Q: The target is HypA, an archaeal hydrogenase maturation factor: MVHEWALAESIVKTVLDIAKERKIKSVLSVEIAIGQLQQIELDILKDALNELKRGTLLEKAKFIFVEEEAEFQCRNCNNIWKFSDVKKDLKADEAEAIHFIPELAHVFIKCPRCGSPDFIVLKGRGIRISAIRGVTNGSPSFDNS

The starting binder is an antibody Fv: VH: QVQLQESGPGLVKPSETLSLTCTVSGFSLSFYSYHWVRQAPGKGLEWLGVINYDGRTHYNTPFTSRLTISVDTSKNQFSLKLSSVTAADTAVYYCARLSFLSFAHWGQGTLVTVSS VL: EIVLTQSPDFQSVTPKEKVTITCRASQSVGYNLHWYQQKPDQSPKLLIKHAALLESGIPSRFSGSGSGTDFTLTINSLEAEDAATYYCQQSSGSPYTFGQGTKLEIK

Structure prediction before any mutation:
């Protein structure tokens, strides 16, 4: 509860700051990328965003949530791969276990090139604002990175 | 770094209009809602009304016939006018910004005395 | 209109003691209950937002709890500078309302 509400506040503040910087008059939608391996109570985050946007430029904006696929890099051979590259090699219960306990990725996943269990997570942790769509004094559109 | 400051006459005659301005610095008015709150001497806080990010207003029920809140975006100011004042309207008047449904930013307050 | 009732109206407390102030709402406000400190001739200062979230810069001896209709502000070890009037405020519905205040003195 406290974590998701603090995060929601940070998201709303960040979007409003970007809207000020980019002179956005109306925010239509905010896209939030949630890492595949990120542990978060999404329903709590959604509820907090809906409350905290009230009385701000974001009041009528839609929040869209997308999953960011995990990416890994082997420490042995430097190969980079995505979770989908190895998902077919996992048993159903192993894939399910990673879904509930993302730390288990290091237990069940090995580099598909060299077989090493020693890798780092490049992507798939964290929560970020991936897009803001809004209206300036002209066309609806807002670029993001 | 948002800052709010109230300004206006400290003395108003009965039956006349109380007029105050809140000057906002460090952030644009168009993104948040801005509120007026007052406090009679020795009494509690009373919410008066709001001007929302889109310019719409809402007033507390006892004030709907007497209160006007307006905005001047070119000066980054919002204002309060309370008509037909009586001694009961003597109070410190605060402007405040609503941030995440709470009042994190307040002006310093200005005392307005209604007296002949 | 949502009425907020604080208890007690007044409390005189010895330094270092724990202080508890309650706020009861006439209908559910969820977590949209906030606590302010006001010293004489000063603006209210936000202490706790959303029932339990400590505002930046506020000492950790302040804490809040509750949801729905029953809320508590706690000062764990009272300091002399905590002598003030404390208000709860709801932002669940218009009009926004404040509790009547709790005046806290140091003895």
């Amino acid at each position: 509860m406290v974590h998701e509400w603090a995060l929601a506040e940070s998201i709303v503040k960040t979007v409003l700051d970007i809207a000020k910087e980019r002179k956005i008059k109306s925010v239509l939608s905010v896209e939030i990328a949630i890492g595949q391996l990120q542990q978060i109570e999404l329903d709590i985050l959604k509820d907090a965003l809906n409350e905290l946007k009230r009385g701000t430029l974001l009041e009528k904006a839609k929040f869209i949530f997308v999953e960011e696929e995990a990416e890994f890099q082997c420490r042995n051979c430097n190969n980079i791969w995505k979770f989908s590259d190895v998902k077919k090699d996992l048993k159903a219960d192993e894939a399910e276990a990673i879904h509930f306990i993302p730390e288990l990725a290091h237990v069940f996943i090995k580099c598909p090139r060299c077989g090493s269990p020693d890798f780092i997570v490049l992507k798939g942790r964290g929560i970020r604002i991936s897009a803001i769509r809004g209206v300036t004094n002209g066309s609806p559109s807002f670029d993001n990175s | 770094q948002v800052q709010l400051q109230e300004s206006g006459p400290g003395l108003v005659k009965p039956s006349e209009t109380l007029s105050l301005t809140c000057t906002v610095s460090g952030f644009s008015l168009s993104f948040y809602s801005y509120h007026w709150v007052r406090q009679a001497p020795g009494k509690g806080l009373e919410w008066l009304g709001v001007i929302n990010y889109d310019g719409r207003t809402h007033y507390n029920t006892p004030f709907t016939s007497r209160l006007t809140i307006s905005v001047d975006t070119s000066k980054n100011q919002f204002s309060l006018k309370l008509s037909s004042v009586t001694a009961a309207d003597t109070a410190v008047y605060y402007c405040a910004r609503l941030s995440f449904l709470s009042f994190a930013h307040w002006g310093q307050g200005t005392l307005v005395t209604v007296s002949s | 209109e949502i009425v907020l009732t604080q208890s007690p109206d007044f409390q005189s407390v010895t330094p270092k003691e724990k202080v508890t102030i309650t706020c009861r709402a006439s209908q559910s406000v969820g977590y949209n209950l906030h606590w302010y400190q006001q010293k004489p001739d000063q603006s209210p200062k936000l202490l706790i937002k959303h029932a339990a979230l400590l505002e930046s810069g506020i000492p950790s001896r302040f804490s809040g709890s509750g949801s729905g209709t029953d809320f508590t502000l706690t000062i764990n070890s009272l300091e002399a500078e905590d002598a003030a009037t404390y208000y709860c405020q709801q932002s669940s519905g218009s009009p926004y309302t404040f509790g009547q205040g709790t005046k806290l003195e140091i003895k």

Where do they meet?

A: On a surface formed by target helices, which carry W5, E9, V12, K13, L16, K20, E51 and L52, and a loop running from R54 to K60. Target residues have no prefix, while H: and L: mark the binder's heavy and light chains, each numbered sequentially. All structures and binding effects here come from computation, not experiment.

Q: What happens with H:F27->W and L:S92->W?

A: The modelled interface deteriorates sharply, so the starting design remains the incumbent, the best so far and the base for the next mutant. Originally, H:F27 lies against K20 and the L:S92 backbone hydrogen-bonds to R54. Tryptophan may be too bulky at either position, but the mutant cannot be placed reliably on the target.

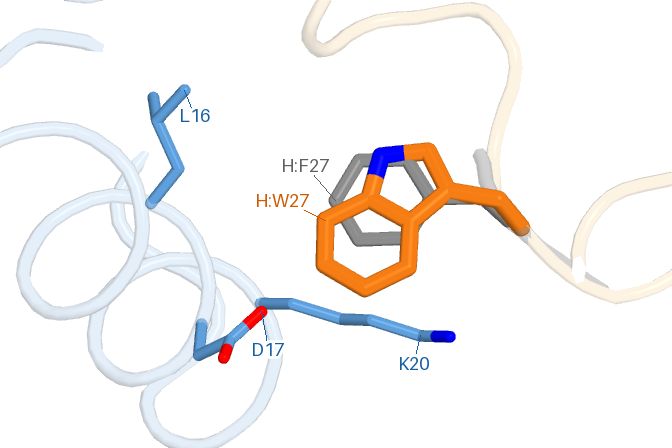
H:F27->W near L16, D17 and K20, with the old side chain gray, the new one orange and target residues blue. These views use one predicted model apiece and draw its polar contacts as dashes; some don't hold up in repeat predictions, and the text doesn't count them.

Q: And H:Y53->L with L:Y31->T?

A: This is a poorer predicted binder, and neither edit is kept. H:Y53 in CDR-H2 spreads across G55, T56, L57 and E59, while L:Y31 touches M1. Smaller side chains plausibly cover less of these surfaces, though the mutant's geometry is uncertain.

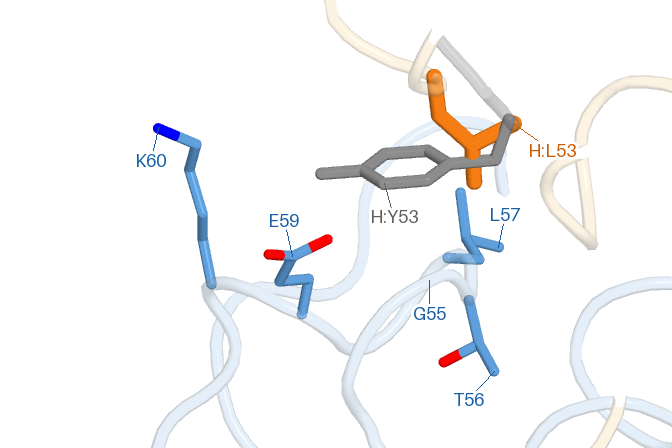
H:Y53->L beside target residues G55, T56, L57 and E59.

Q: How about H:S30->I with H:F100->L?

A: A large predicted loss leaves the incumbent in place. H:S30 only grazes L57, whereas H:F100 in CDR-H3 nestles among E9, V12, K13 and L52. With no dependable structure for the mutant, the loss cannot be pinned on either edit.

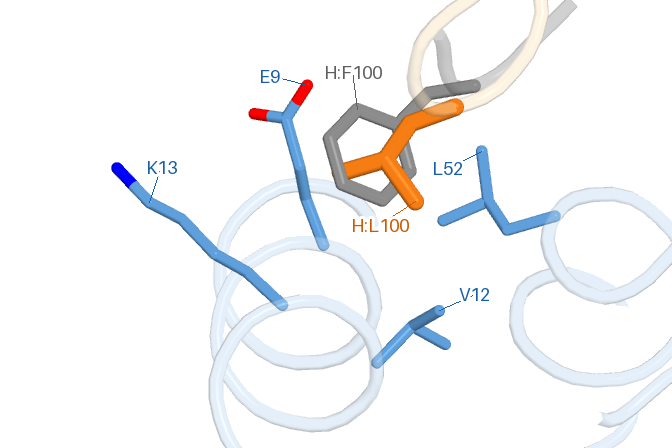
H:F100->L among target residues E9, V12, K13 and L52.

Q: What does L:G30->R do?

A: The modelled interface improves, and this mutant becomes the incumbent. The glycine in CDR-L1 makes no lasting contact, but arginine forms salt bridges with D47 and E51. Its long, positively charged side chain appears well suited to reaching this acidic patch on the helix.

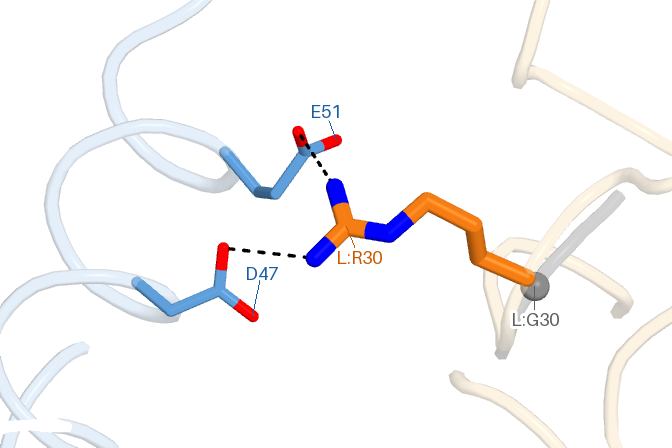
L:G30->R with target residues D47 and E51.

Q: What about H:F31->V with H:F100->L?

A: This is expected to be a stronger binder, and both edits carry forward. In CDR-H1, H:V31 keeps the contact with L16 and the backbone hydrogen bond to L57, but gives up the ring's packing against A19, K20 and L57. H:L100 holds E9, V12 and K13 but loses L52. A close approach of like charges between H:R56 and K60 disappears, while another appears between L:K49 and K13. These contacts do not readily explain the gain, but H:F100->L is evidently acceptable in this pairing.

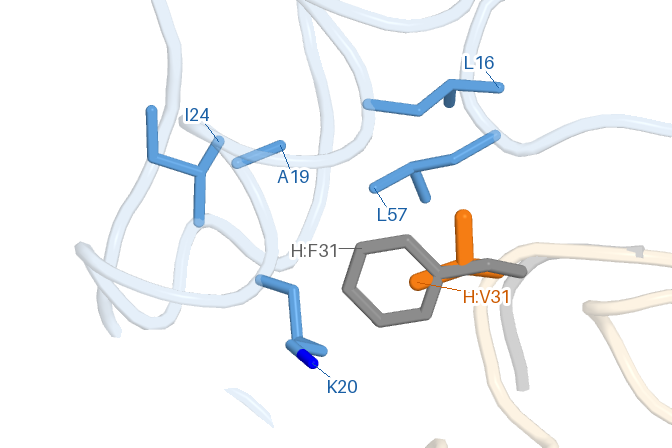
H:F31->V near target residues L16, A19, K20 and L57.

Q: How does H:S28->F fare?

A: It is a far poorer predicted binder and is dropped. The serine just brushes K20. A large hydrophobic ring may crowd this edge or disturb CDR-H1, but the mutant's placement is too uncertain to tell.

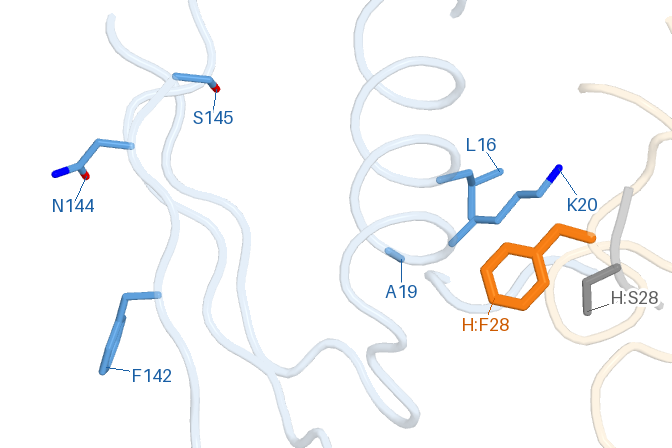
H:S28->F near target residues L16, A19 and K20.

Q: And H:L100->F with H:L101->S?

A: Predicted binding is about the same, so the incumbent stays. The restored ring trades K13 for L52. H:L101 rests against E51, L52 and R54, whereas serine hydrogen-bonds to the E51 backbone. Elsewhere, H:S33 engages G55 more closely, L:R30 loses its bridge to D47, and the like-charge pairing returns to H:R56 and K60 as it leaves L:K49 and K13. These changes may offset one another.

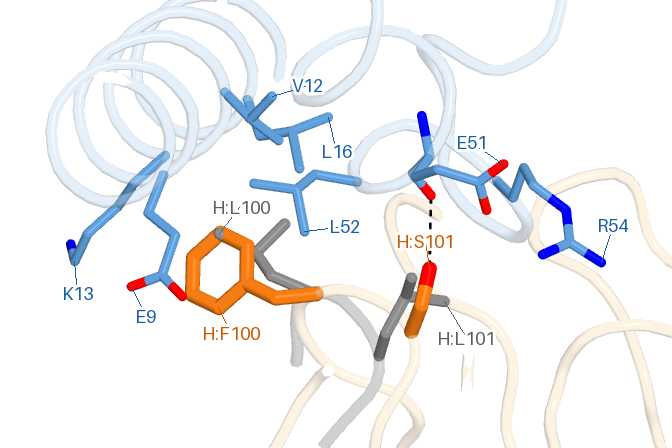
H:L100->F and H:L101->S with target residues E9, V12, K13, E51, L52 and R54.

Q: What comes of H:S33->Q with H:L101->E?

A: The predicted loss is large, and both are discarded. In the incumbent, H:S33 bonds backbone to backbone with G55, and H:L101 covers E51, L52 and R54. No trustworthy arrangement emerges for the mutant. Glutamate could be repelled by E51, or glutamine could crowd the target loop.

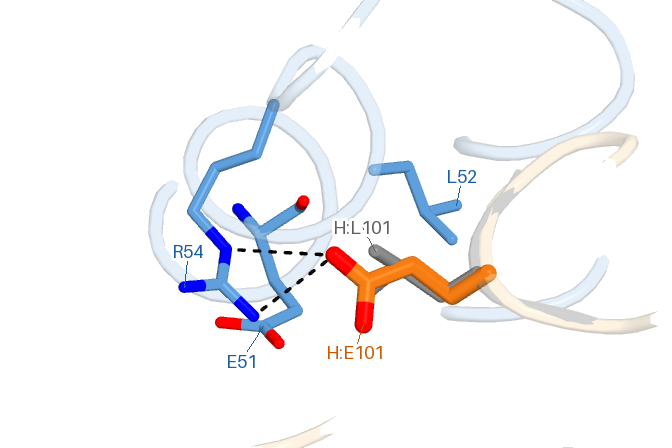
H:L101->E beside target residues E51, L52 and R54.

Q: What about L:Y31->R?

A: The modelled interface is essentially no better or worse, and tyrosine stays. Arginine retains the M1 contact and also lies against W5, but neighboring L:R30 loses its salt bridge to D47. The added charge finds no acidic partner of its own.

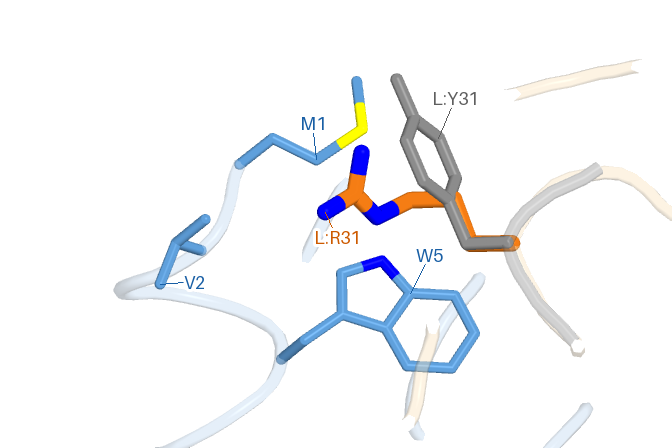
L:Y31->R near target residues M1, V2 and W5.

Q: And H:F27->D with L:L53->M?

A: They bring a predicted gain and join the incumbent. Where phenylalanine leans on K20, aspartate forms a salt bridge with it, and H:V31 now touches K20 too. In CDR-L2, methionine keeps leucine's contacts with W5 and A6 but releases V2. Pairing the lysine's charge is a plausible explanation, although neither edit is tested alone.

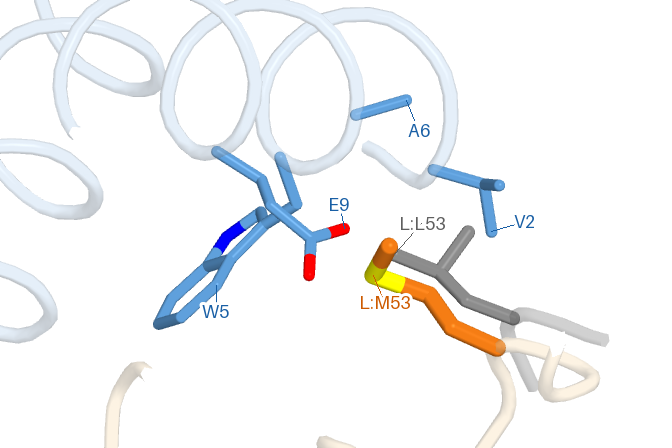
L:L53->M with target residues V2, W5, A6 and E9.

Q: How do H:Y53->R and L:S91->D fare?

A: The mutant is expected to be a much weaker binder and is set aside. The edits affect the tyrosine covering the target loop and a CDR-L3 serine whose backbone hydrogen-bonds to R54. The new contacts cannot be modelled with confidence, so either edit could be responsible.

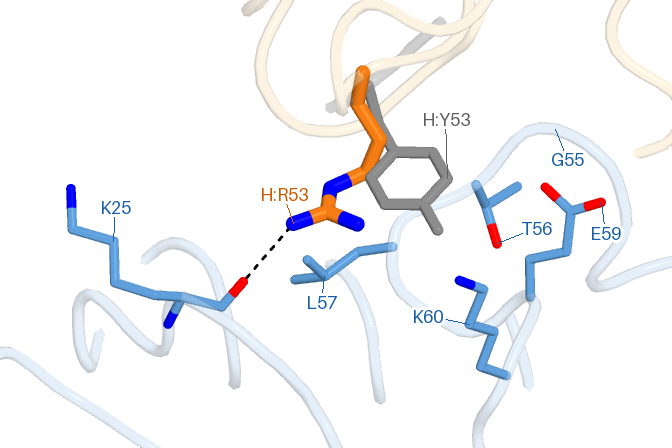
H:Y53->R near target residues G55, T56, L57, E59 and K60.

Q: What happens with H:L101->M and L:Y96->P?

A: There is little predicted change, and the incumbent stands. Methionine keeps L52 and R54 but loses E51, and proline gives up tyrosine's marginal contact with R54. The L:S92 backbone gains a hydrogen bond to R54, and L:K49 no longer sits close to K13. Methionine seems able to fill much of leucine's hydrophobic role.

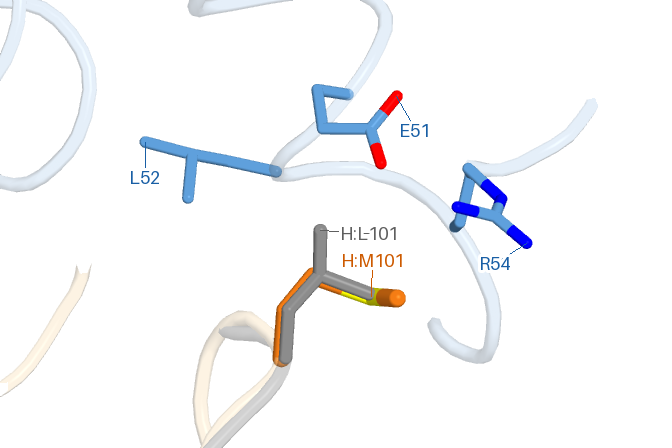
H:L101->M beside target residues E51, L52 and R54.

Q: And H:S33->Y with L:S91->W?

A: The modelled interface deteriorates severely, so both serines stay. The backbone hydrogen bonds survive, tyrosine adds packing against G55 and a hydrogen bond to E59, and tryptophan presses on R54 and G55. Further contacts form with L57 and E9, while L:N32 loses its hydrogen bond to E51. The contacts hardly account for so large a loss, though the bulky rings may strain the fit around G55.

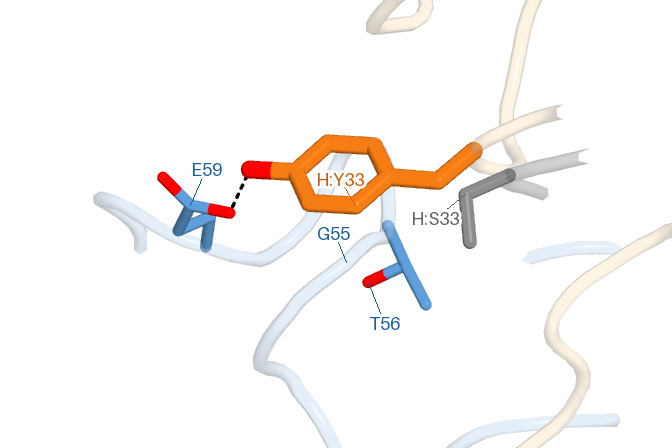
H:S33->Y with target residues G55, T56 and E59.

Q: What does H:S30->D do?

A: Predicted binding holds roughly level, and the edit is not adopted. Aspartate, like serine, only skims L57, and its charge gains no partner on the target.

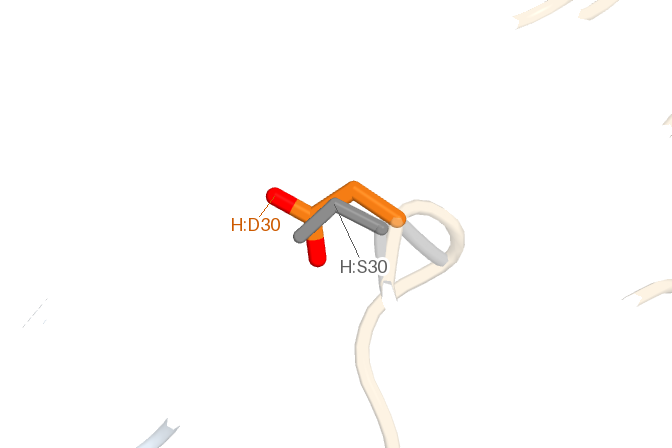
H:S30->D, with no target residue near enough to draw.

Q: What about H:Y53->R alone?

A: It gives a large predicted loss, so the tyrosine remains. The ring spans G55, T56, L57 and E59, but arginine keeps only T56 and forms no salt bridge with E59. This edit is therefore damaging without L:S91->D. The loop seems to favor a broad aromatic face, which also fits the earlier leucine mutant.

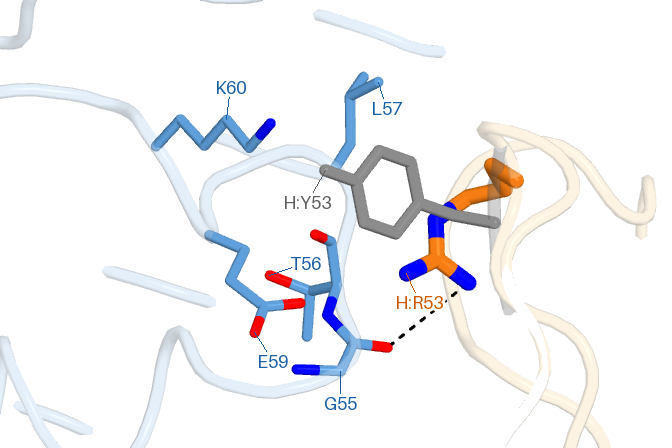
H:Y53->R alongside target residues G55, T56, L57, E59 and K60.

Q: And L:S94->Y?

A: The mutant is expected to bind about as well as the incumbent, which is retained. Neither side chain makes a persistent target contact from this CDR-L3 position, so the ring apparently has little to contribute.

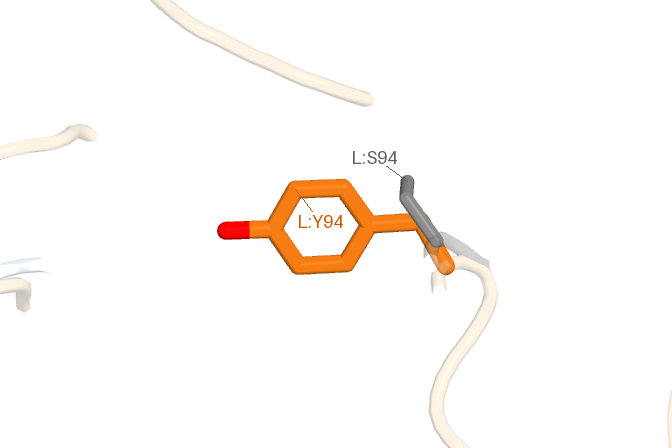
L:S94->Y, with no target residue within drawing range.

Q: Which design comes out best overall?

A: The one carrying H:F27->D, H:F31->V, H:F100->L, L:G30->R and L:L53->M: VH: QVQLQESGPGLVKPSETLSLTCTVSGDSLSVYSYHWVRQAPGKGLEWLGVINYDGRTHYNTPFTSRLTISVDTSKNQFSLKLSSVTAADTAVYYCARLSLLSFAHWGQGTLVTVSS VL: EIVLTQSPDFQSVTPKEKVTITCRASQSVRYNLHWYQQKPDQSPKLLIKHAAMLESGIPSRFSGSGSGTDFTLTINSLEAEDAATYYCQQSSGSPYTFGQGTKLEIK

It is a far better predicted binder than the start, although confidence in its modelled interface is moderate.

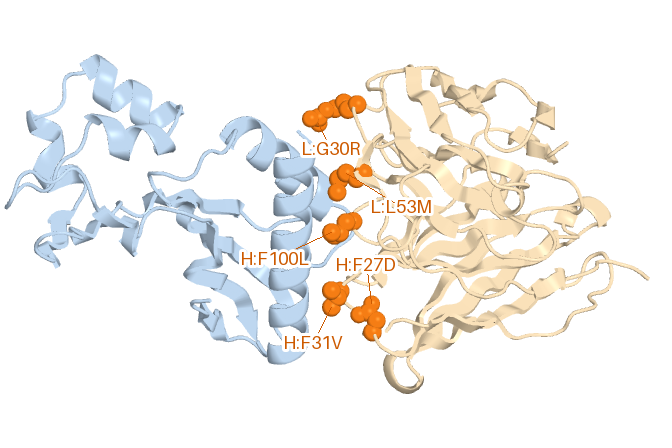
The final complex, with the target pale blue, the binder pale orange and side chains that differ from the start as orange spheres.

Q: So what does this target want from a binder?

A: The predictions favor charges with partners in reach: L:R30 against D47 and E51, and, less certainly because its edit is paired, H:D27 against K20. Between these patches, they favor hydrophobic packing, with H:V31 and H:Y32 on L16, H:L100 by V12 and H:L101 by L52, although mutants with serine or methionine replacing H:L101 hold level. L:Y31, L:H50 and L:M53 gather around W5, while L:K49 pairs with E9 and L:N32 with E51. The target loop is best served by aromatic H:Y53 and by small H:S33 and L:S91, whose backbones bond to G55 and R54.

They disfavor losing the H:Y53 ring or putting a bulky ring in place of H:S28. Paired edits also caution against enlarging H:S33, L:S91 or L:S92, or replacing H:L101 with an acid beside E51. Extra contacts alone do not ensure a predicted gain.